Student: How does an antibody grip a surface crowded with glutamates and lysines, whose charges are already comfortable in water? That is the problem at this largely helical site on archaeal DNA-directed RNA polymerase subunit F.

The target sequence is: MIHTKTPLTLVEVKEIVSKLEEKQELKAYLKKFTKLSKDKAEKLKEELAGLNNLKMKEEHVVKIIDFLPMDAEDLNKIFIDVSLTEEEINAIVEIVKKYGS

The starting antibody Fv is: VH: EVQLVESGGGLVKPGGSLRLSCAASGFIFIRFGMHWVRQTPEKRLEWVATINYKGDETYFPDSVKGRFTISRDNAKNSLYLQMNSLRAEDTAVYYCARDRLPFYTSGYYEMAVWGQGTTVTVSS VL: DIVMTQTPLSLSVTPGQPASISCKSSQRLLDDDGDNLLNWYLQKPGQSPQLLIYYASSRRSGVPDRFSGSGSGTDFTLKISRVEAEDVGVYYCMQDLQGLPTFGGGTKVEIK

Here is the predicted structure of the unmutated complex.
């Protein structure tokens, strides 16, 4: 395994930790805070990529998956280094809503 | 529309070299890992090269390792396959293909989008 | 290399009838997360391959629900519940364990 500094979603961290037999307390913590299954997280990631939004970096995608922002206020907390237009916000929110409960 | 268009195929003698190109459009190229897959005259599919989205890791099967090089030019949205020391068994239609998901590094790539292919014939 | 064996080599189907294609791998395709790293592709006549199914059973967006994938470990099946004329072509399975993809030999599906 090559060690990387690429940001990981909580779902990805959960998958890595699930392989460790002695990390039961960490496994319980991650289960409590991960909102999406791996399959749904990947489908969300694929749909976000389909927007072709140049402002959306890898770290933004990770945070969208982890937090499932449902409105402009929550998205602006994720996109602190660049301004999204109303059209861009609506496109992201419309996708994310498919994955909310 | 996501599109991949290969070019550079042709007739080449054994031992020769050829460079294939793949022009990408309709998606943000720098975010996706890319592959080359070939289809032999017998219609078998064979993976021949992978490059990650950063361009810093490449992978090859033993059948082409040392003879083929994969590269990308993210400014031109282009993928390349340099083929050296070509053999008759390298005769195939060569497709470029894109991963399903952005930002994957190494490991479990999926070839979700394919170009139309370019034909390479290695013959005396 | 992981060897992928498809059966049958060809299949003639009456329109509207089901079809089933088998793919067997020389070793288990489960990753450490419990996902089967097996894809199904269709190559229609004169076209390039298109992804139908990933993770053995997940349909790609836009793929009709008459296509279903199943199986685990080394034995995998693609089913078409009602074959249509547009489903003709060659079906390939592919494994992607450890980033070293290998393909099955293909199954040609025809309408009789």
């Amino acid at each position: 395994m090559i060690h990387t500094k690429t940001p990981l979603t909580l779902v990805e961290v959960k998958e890595i930790v699930s392989k460790l037999e002695e990390k039961q307390e960490l496994k319980a913590y991650l289960k409590k805070f991960t909102k999406l299954s791996k399959d749904k997280a990947e489908k969300l990631k694929e749909e976000l990529a389909g927007l072709n939004n140049l402002k959306m970096k890898e770290e933004h995608v990770v945070k969208i998956i982890d937090f499932l922002p449902m409105d402009a206020e929550d998205l602006n907390k994720i996109f602190i280094d660049v301004s999204l237009t109303e059209e861009e916000i609506n496109a992201i929110v419309e996708i994310v809503k498919k994955y909310g409960s | 529309e996501v599109q991949l268009v290969e070019s550079g195929g042709g007739l080449v003698k054994p031992g020769g070299s050829l460079r294939l190109s793949c022009a990408a459009s309709g998606f943000i190229f720098i975010r996706f890992g890319m592959h080359w897959v070939r289809q032999t005259p017998e219609k078998r599919l064979e993976w021949v090269a992978t490059i990650n989205y950063k361009g810093d890791e490449t992978y090859f099967p033993d059948s082409v390792k040392g003879r083929f090089t994969i590269s990308r030019d993210n400014a031109k949205n282009s993928l390349y396959l340099q083929m050296n020391s070509l053999r008759a068994e390298d005769t195939a239609v060569y497709y470029c293909a894109r991963d399903r998901l952005p930002f994957y590094t190494s490991g479990y790539y999926e070839m979700a989008v394919w170009g139309q292919g370019t034909t390479v014939t290695v013959s005396s | 290399d992981i060897v992928m064996t498809q059966t049958p080599l060809s299949l003639s189907v009456t329109p509207g009838q089901p079809a089933s294609i088998s793919c067997k791998s020389s070793q288990r395709l489960l990753d450490d997360d419990g996902d089967n790293l097996l894809n199904w592709y269709l190559q229609k006549p004169g076209q390039s391959p298109q992804l139908l199914i990933y993770y053995a059973s997940s349909r790609r967006s836009g793929v009709p629900d008459r296509f279903s994938g199943s199986g685990s470990g080394t034995d995998f099946t693609l089913k078409i519940s009602r074959v249509e004329a547009e489903d003709v072509g060659v079906y390939y399975c592919m494994q992607d364990l450890q980033g070293l993809p290998t393909f099955g030999g293909g199954t040609k599906v025809e309408i009789k």

Tutor: Burying a charge costs hydration, which the interface has to repay. All structures and binding outcomes here are computed predictions, not measurements. Numbering is sequential along each chain, and each variant is built on the best design so far, called the template.

Student: Take heavy-chain Gly26→Met + Arg100→His + light-chain Tyr55→Asn. The glycine's backbone hydrogen-bonds to target Asn52, the arginine forms salt bridges with target Glu42 and Glu46, and the tyrosine hydrogen-bonds to that same Glu42. Is this variant a downgrade?

Tutor: Yes, a large predicted downgrade, so the template stays. The antibody can no longer be placed reliably. Shortening these partners of target Glu42 may leave its charge unsatisfied, but no single mutation can be blamed.

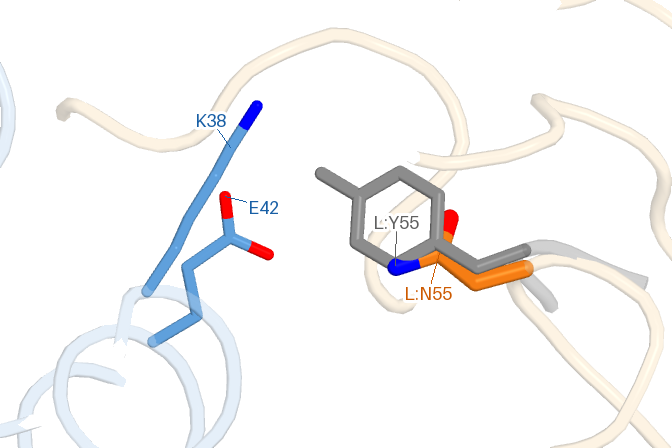
Light-chain Tyr55→Asn is laid onto the earlier pose near target Lys38 and Glu42, with the old side chain gray, the new one orange and target residues blue. Each close-up shows one of several predicted models, with close polar atoms joined by dashes; some don't hold up in repeat predictions, and the text doesn't count them.

Student: In heavy-chain Ile28→Val + Glu110→Gln, the isoleucine rests against target Asn52, Asn53 and Leu54, while the glutamate has no steady contact. Would this pair be worth keeping?

Tutor: Yes, predicted binding improves, and this becomes the template. Valine still meets target Asn52 and Leu54, and glutamine has no steady partner. Removing a negative charge near an acidic surface may help, though the mutations are not separated.

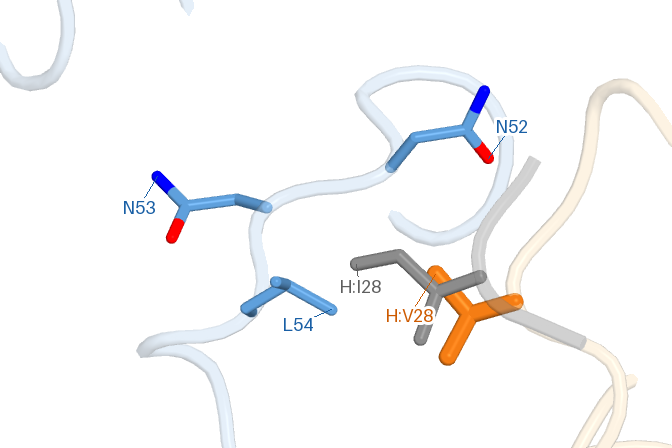
Heavy-chain Ile28→Val is shown beside target Asn52, Asn53 and Leu54.

Student: Heavy-chain Val28→Ile + Tyr108→Ser replaces that valine and a tyrosine with no lasting target contact. Does binding get worse or better?

Tutor: Most likely neither, by the prediction, and the template stands. Isoleucine touches the same residues as valine, suggesting that either fits. Elsewhere, heavy-chain Phe103 loses target Lys45, and heavy-chain Tyr104 loses target Leu8 and Lys45, at no evident cost.

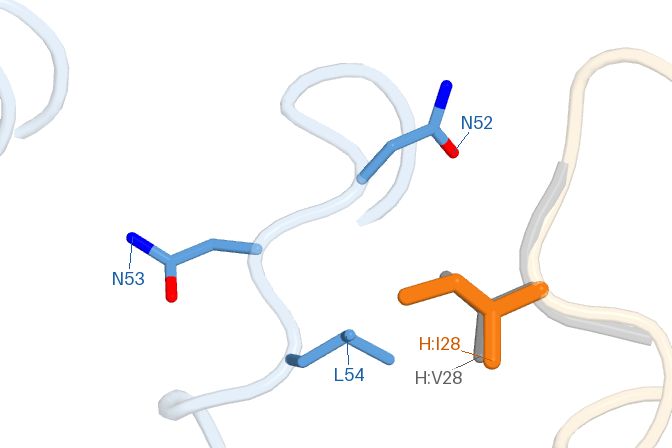
Heavy-chain Val28→Ile appears against target Asn52, Asn53 and Leu54.

Student: Consider heavy-chain Arg31→Tyr + Arg100→Val + Ser106→His. Arg31 hydrogen-bonds to the backbone of target Asn53, Leu54 and Met56, Arg100 pairs with target Glu42 and Glu46, and the serine hydrogen-bonds to target Glu15. Does complementarity improve?

Tutor: No, predicted binding worsens greatly, and the variant is dropped. No dependable bound arrangement emerges. Heavy-chain Arg100 is again among the replaced residues, which suggests its salt bridges matter without proving it.

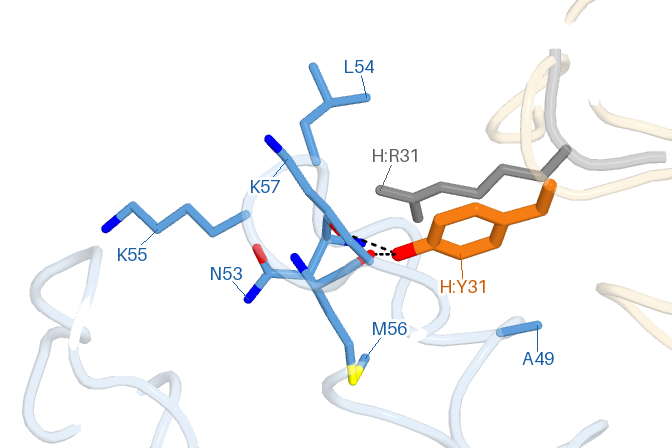
Heavy-chain Arg31→Tyr is drawn with target Ala49 and the stretch from Asn53 to Lys57.

Student: What about heavy-chain Phe27→Gln + Arg31→Trp + light-chain Asp33→His? The phenylalanine grazes target Asn52, the arginine holds the target loop's backbone, and the aspartate hydrogen-bonds to target Ser18 while lying against the like-charged Glu15. Is it a downgrade?

Tutor: Yes, a steep one in the prediction, so the template is unchanged. Glutamine still skims target Asn52, tryptophan lies on target Ala49 and Met56, and histidine meets target Lys19. The antibody shifts, and heavy-chain Pro102 and Tyr104 lose their backbone hydrogen bonds to target Lys45. The bulky tryptophan may displace it, though the other mutations could contribute.

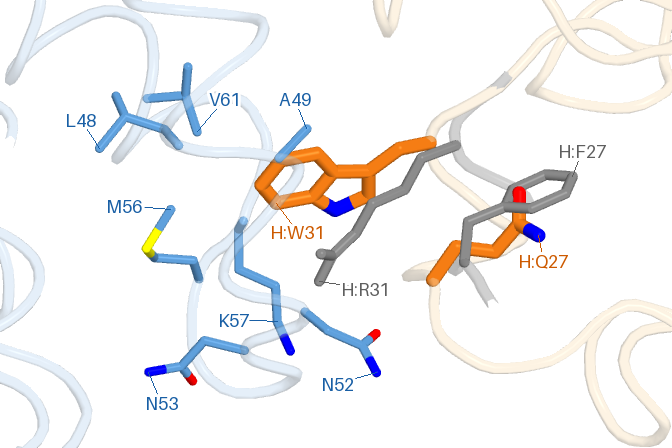
Heavy-chain Arg31→Trp + Phe27→Gln is shown near target Ala49, Asn52, Asn53 and Met56.

Student: Then there is heavy-chain Gly26→Thr + Tyr104→His + light-chain Asp31→Lys. The glycine bonds to target Asn52, the tyrosine contacts target Thr6, Leu8, Glu12 and Lys45, and the aspartate sits near target Glu15. Would this be worth adopting?

Tutor: Not especially; predicted binding barely changes, and it is left aside. Threonine keeps the backbone hydrogen bond, which apparently does not require glycine. Histidine and lysine find no steady partners. Relief of charge repulsion may offset the lost packing, or neither may matter much.

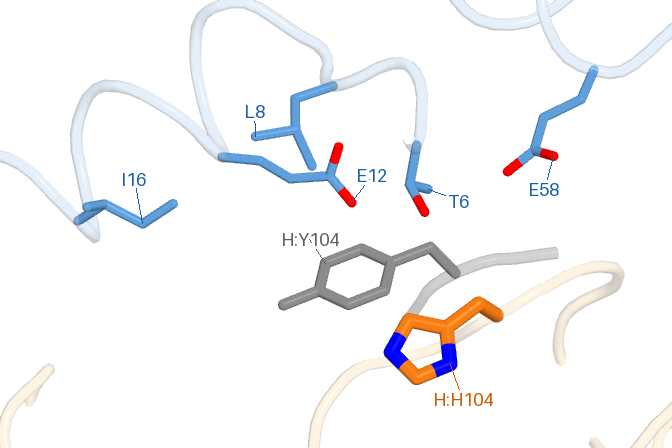
Heavy-chain Tyr104→His is pictured with target Thr6, Leu8 and Glu12.

Student: In heavy-chain Lys54→Tyr + Leu101→Asn, the CDR-H2 lysine hydrogen-bonds to target Thr6, and the CDR-H3 leucine leans on target Glu42 and Glu46. Is binding worse or better?

Tutor: Far worse, the prediction says, so the template remains. Tyrosine preserves the bond to target Thr6, and asparagine bonds to the backbone of target Glu46. Glutamates have nonpolar stems, and trading packing there for a polar amide is plausibly costly, although the tyrosine may share the blame.

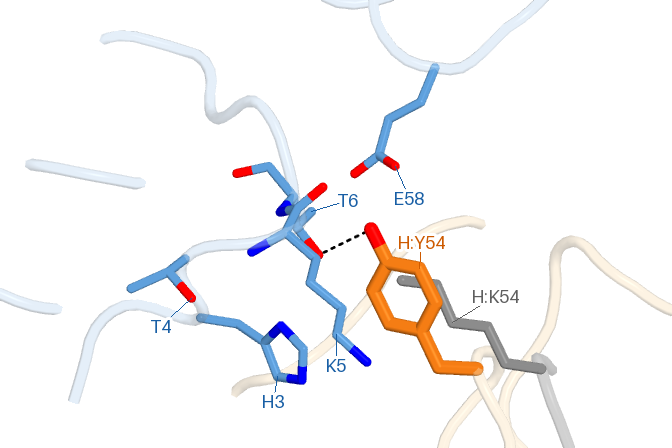
Heavy-chain Lys54→Tyr appears near target His3 through Thr6 and Glu58.

Student: Light-chain Asp96→Ser changes a CDR-L3 residue with no steady target contact. Does it improve complementarity?

Tutor: Yes, computed binding improves, making this the template. Serine has no steady contact either. Heavy-chain Phe103 gains packing against target Lys57, while heavy-chain Tyr104 loses target Leu8 and Lys45. The contacts do not clearly explain the gain; reduced negative charge is one possibility.

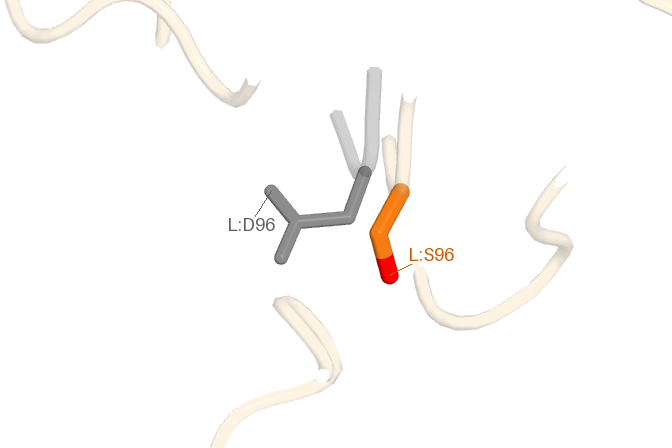
Light-chain Asp96→Ser is shown with no target residue close enough to draw.

Student: Take heavy-chain Gly26→Ala + Phe103→Arg + light-chain Asp33→Leu. The glycine bonds to target Asn52, and the phenylalanine lies against target Lys45, Lys57 and Glu58. The aspartate touches target Glu15 and Ser18 and forms a salt bridge with target Lys38. Is this a downgrade?

Tutor: Yes, a severe predicted downgrade, and it is discarded. The complex is too uncertain to read new contacts. Arginine might be repelled by the target's lysines, and leucine cannot form a salt bridge, but their effects cannot be separated.

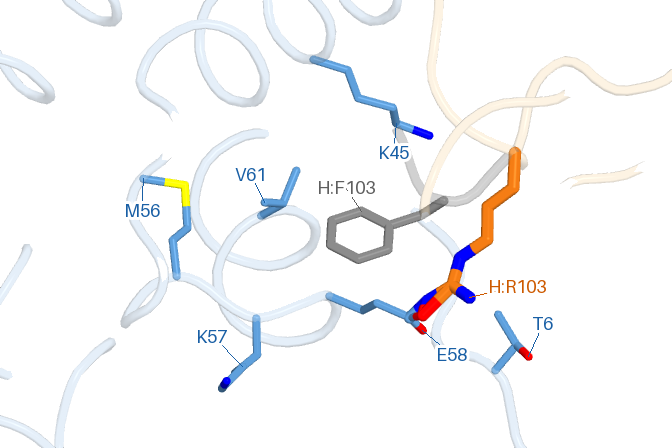
Heavy-chain Phe103→Arg is drawn among target Lys45, Lys57 and Glu58.

Student: Heavy-chain Leu101→Gly alone removes the side chain lying on target Glu42 and Glu46. Is that worth keeping?

Tutor: No, predicted binding declines, so leucine stays. Glycine makes no steady contact, and heavy-chain Phe103 slips off target Lys57. This isolated mutation suggests that nonpolar packing here is useful, though glycine may also loosen the loop.

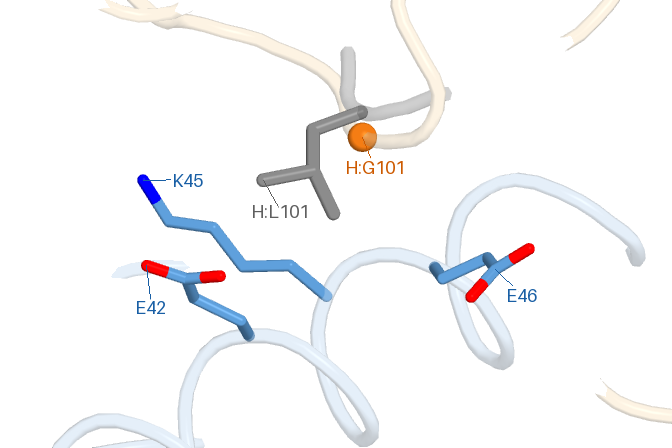
Heavy-chain Leu101→Gly is shown beside target Glu42, Lys45 and Glu46.

Student: Heavy-chain Val28→Ile + Arg31→Gln changes the valine on target Asn52 and Leu54, and the arginine bonded to that loop's backbone. Does binding get worse or better?

Tutor: Most likely neither, as modelled, so the template holds. Isoleucine also reaches target Asn53, while glutamine only brushes target Ala49 and Met56. The arginine's hydrogen bonds seem dispensable, unless the added packing compensates.

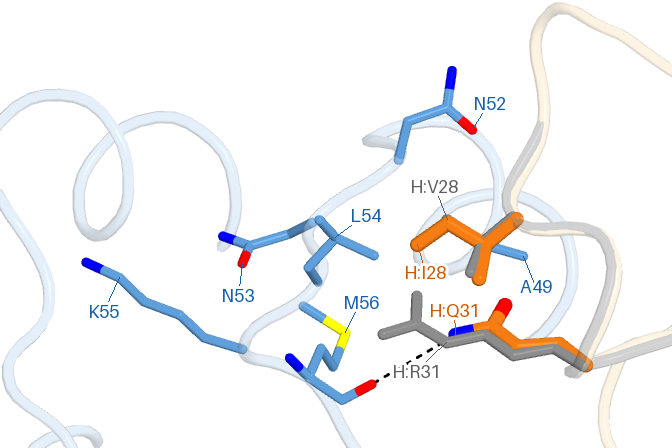
Heavy-chain Val28→Ile + Arg31→Gln appears with target Ala49 and Asn52 through Met56.

Student: In heavy-chain Ile30→Glu + Gly33→Arg + Leu101→Val, only the leucine steadily touches the target, at Glu42 and Glu46. Does complementarity improve?

Tutor: Yes, predicted binding improves, and all three enter the template. Valine sits against target Glu42 and Lys45, while neither new charged residue has a steady target partner. Heavy-chain Phe32 gains target Ala49 and heavy-chain Tyr104 hydrogen-bonds to target Glu42, although heavy-chain Phe103 loses target Lys45 and Lys57. The loops may settle more favorably, but no one mutation earns the credit.

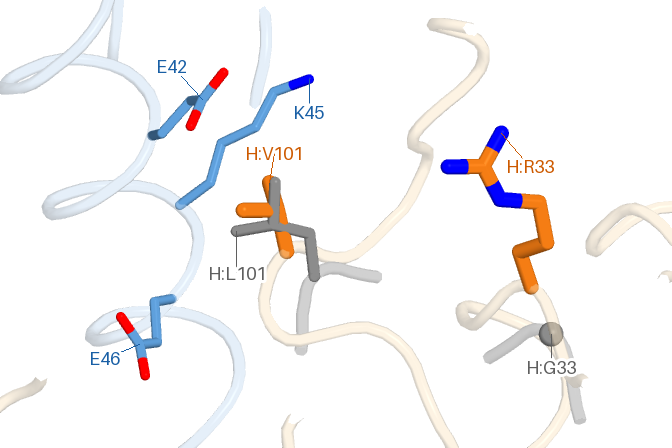
Heavy-chain Leu101→Val + Gly33→Arg is pictured with target Glu42, Lys45 and Glu46.

Student: Light-chain Arg60→Lys replaces a CDR-L2 arginine that just reaches target Glu46. Should it count as a downgrade?

Tutor: No, the prediction is essentially a lateral move, and arginine stays. Lysine forms a salt bridge with target Glu46, but light-chain Asp33 comes near the like-charged target Glu15. These may cancel, or the bridge may barely repay its lost hydration.

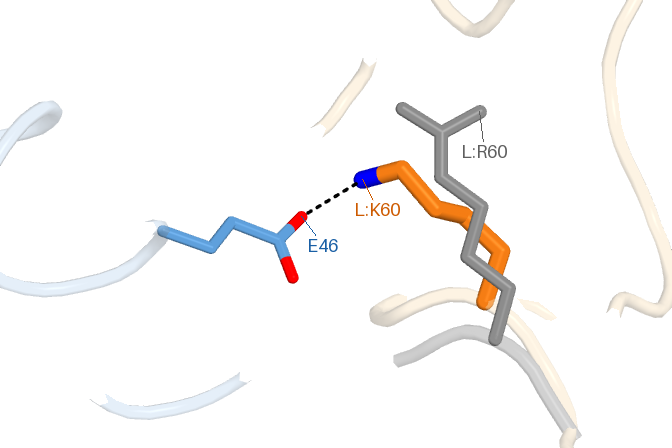
Light-chain Arg60→Lys is shown next to target Glu46.

Student: Consider heavy-chain Arg31→Met + Thr105→Ser + light-chain Arg60→Lys. Arg31 now bonds to the backbone of target Asn53 and Met56, the threonine has no steady contact, and Arg60 grazes target Glu46. Is it worth adopting?

Tutor: Not especially; expected binding hardly moves, and the template is retained. Methionine rests on target Ala49 and Met56, while serine and lysine lack steady partners. Heavy-chain Glu30 and Phe103 pick up target Lys57. These gains may make up for the lost hydrogen bonds.

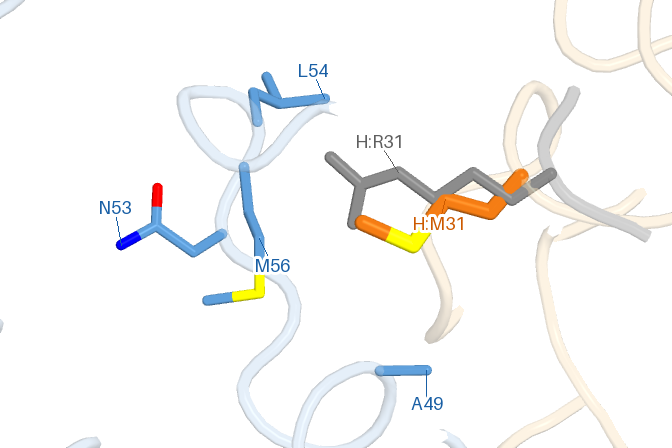
Heavy-chain Arg31→Met is drawn near target Ala49, Asn53, Leu54 and Met56.

Student: Heavy-chain Gly26→Glu + Phe27→Ser + Arg31→Glu alters the glycine bonded to target Asn52, the phenylalanine brushing it, and the same backbone-binding arginine. Worse or better?

Tutor: Much worse, as predicted, and it is not kept. No trustworthy placement results. Added carboxylates may be repelled by the acidic surface, and they cannot donate hydrogen bonds to backbone carbonyls. Losing the phenylalanine could also unsettle CDR-H1.

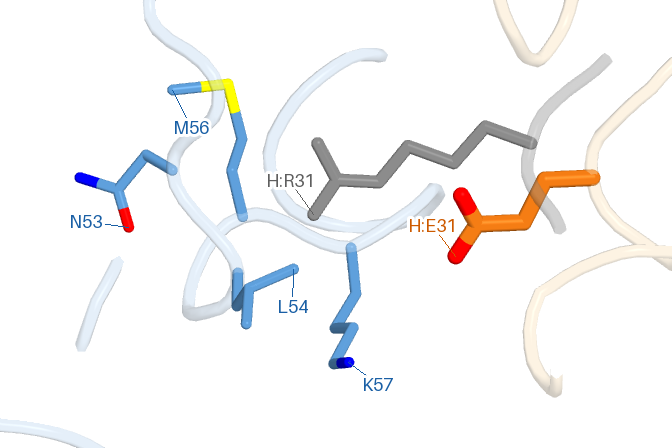
Heavy-chain Arg31→Glu appears beside target Asn53, Leu54, Met56 and Lys57.

Student: Which design comes out best overall?

Tutor: The one carrying heavy-chain Ile28→Val + Ile30→Glu + Gly33→Arg + Leu101→Val + Glu110→Gln + light-chain Asp96→Ser. Its predicted binding is far better than the starting design's, and its interface is confidently modelled.

Its sequence is: VH: EVQLVESGGGLVKPGGSLRLSCAASGFVFERFRMHWVRQTPEKRLEWVATINYKGDETYFPDSVKGRFTISRDNAKNSLYLQMNSLRAEDTAVYYCARDRVPFYTSGYYQMAVWGQGTTVTVSS VL: DIVMTQTPLSLSVTPGQPASISCKSSQRLLDDDGDNLLNWYLQKPGQSPQLLIYYASSRRSGVPDRFSGSGSGTDFTLKISRVEAEDVGVYYCMQSLQGLPTFGGGTKVEIK

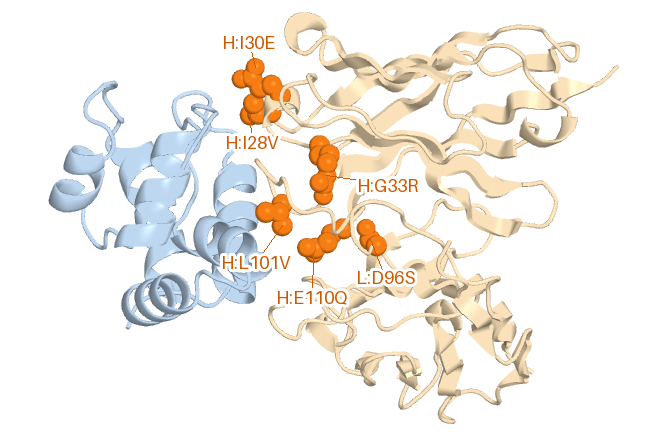
The whole final complex shows the target in pale blue and the binder in pale orange, with side chains that differ from the start as orange spheres.

Student: So what does this target want from a binder?

Tutor: The predictions favor an interface centered on target Glu42. Heavy-chain Arg100 pairs with it and with target Glu46, while heavy-chain Tyr104 and Gln110 and light-chain Tyr55 supply hydrogen bonds. Nonpolar side chains at heavy-chain 101 to 103 cover target Glu42, Lys45, Ala49 and Glu58. On one flank, light-chain Asp31, Asp33 and Asp35 pair with target Lys38. On the other, the target's Asn52 loop takes a backbone hydrogen bond from heavy-chain 26 and packing from valine or isoleucine at heavy-chain 28.

They also favor removing an acid that has no partner, most clearly at light-chain 96, and they disfavor glycine at heavy-chain 101. The other lessons rest on combined mutations and are less certain. Heavy-chain 31 accepts arginine, glutamine or methionine, but aromatic or acidic residues there look best avoided. So do asparagine at heavy-chain 101 and the loss of heavy-chain Arg100 or Phe103, or of light-chain Asp33 or Tyr55.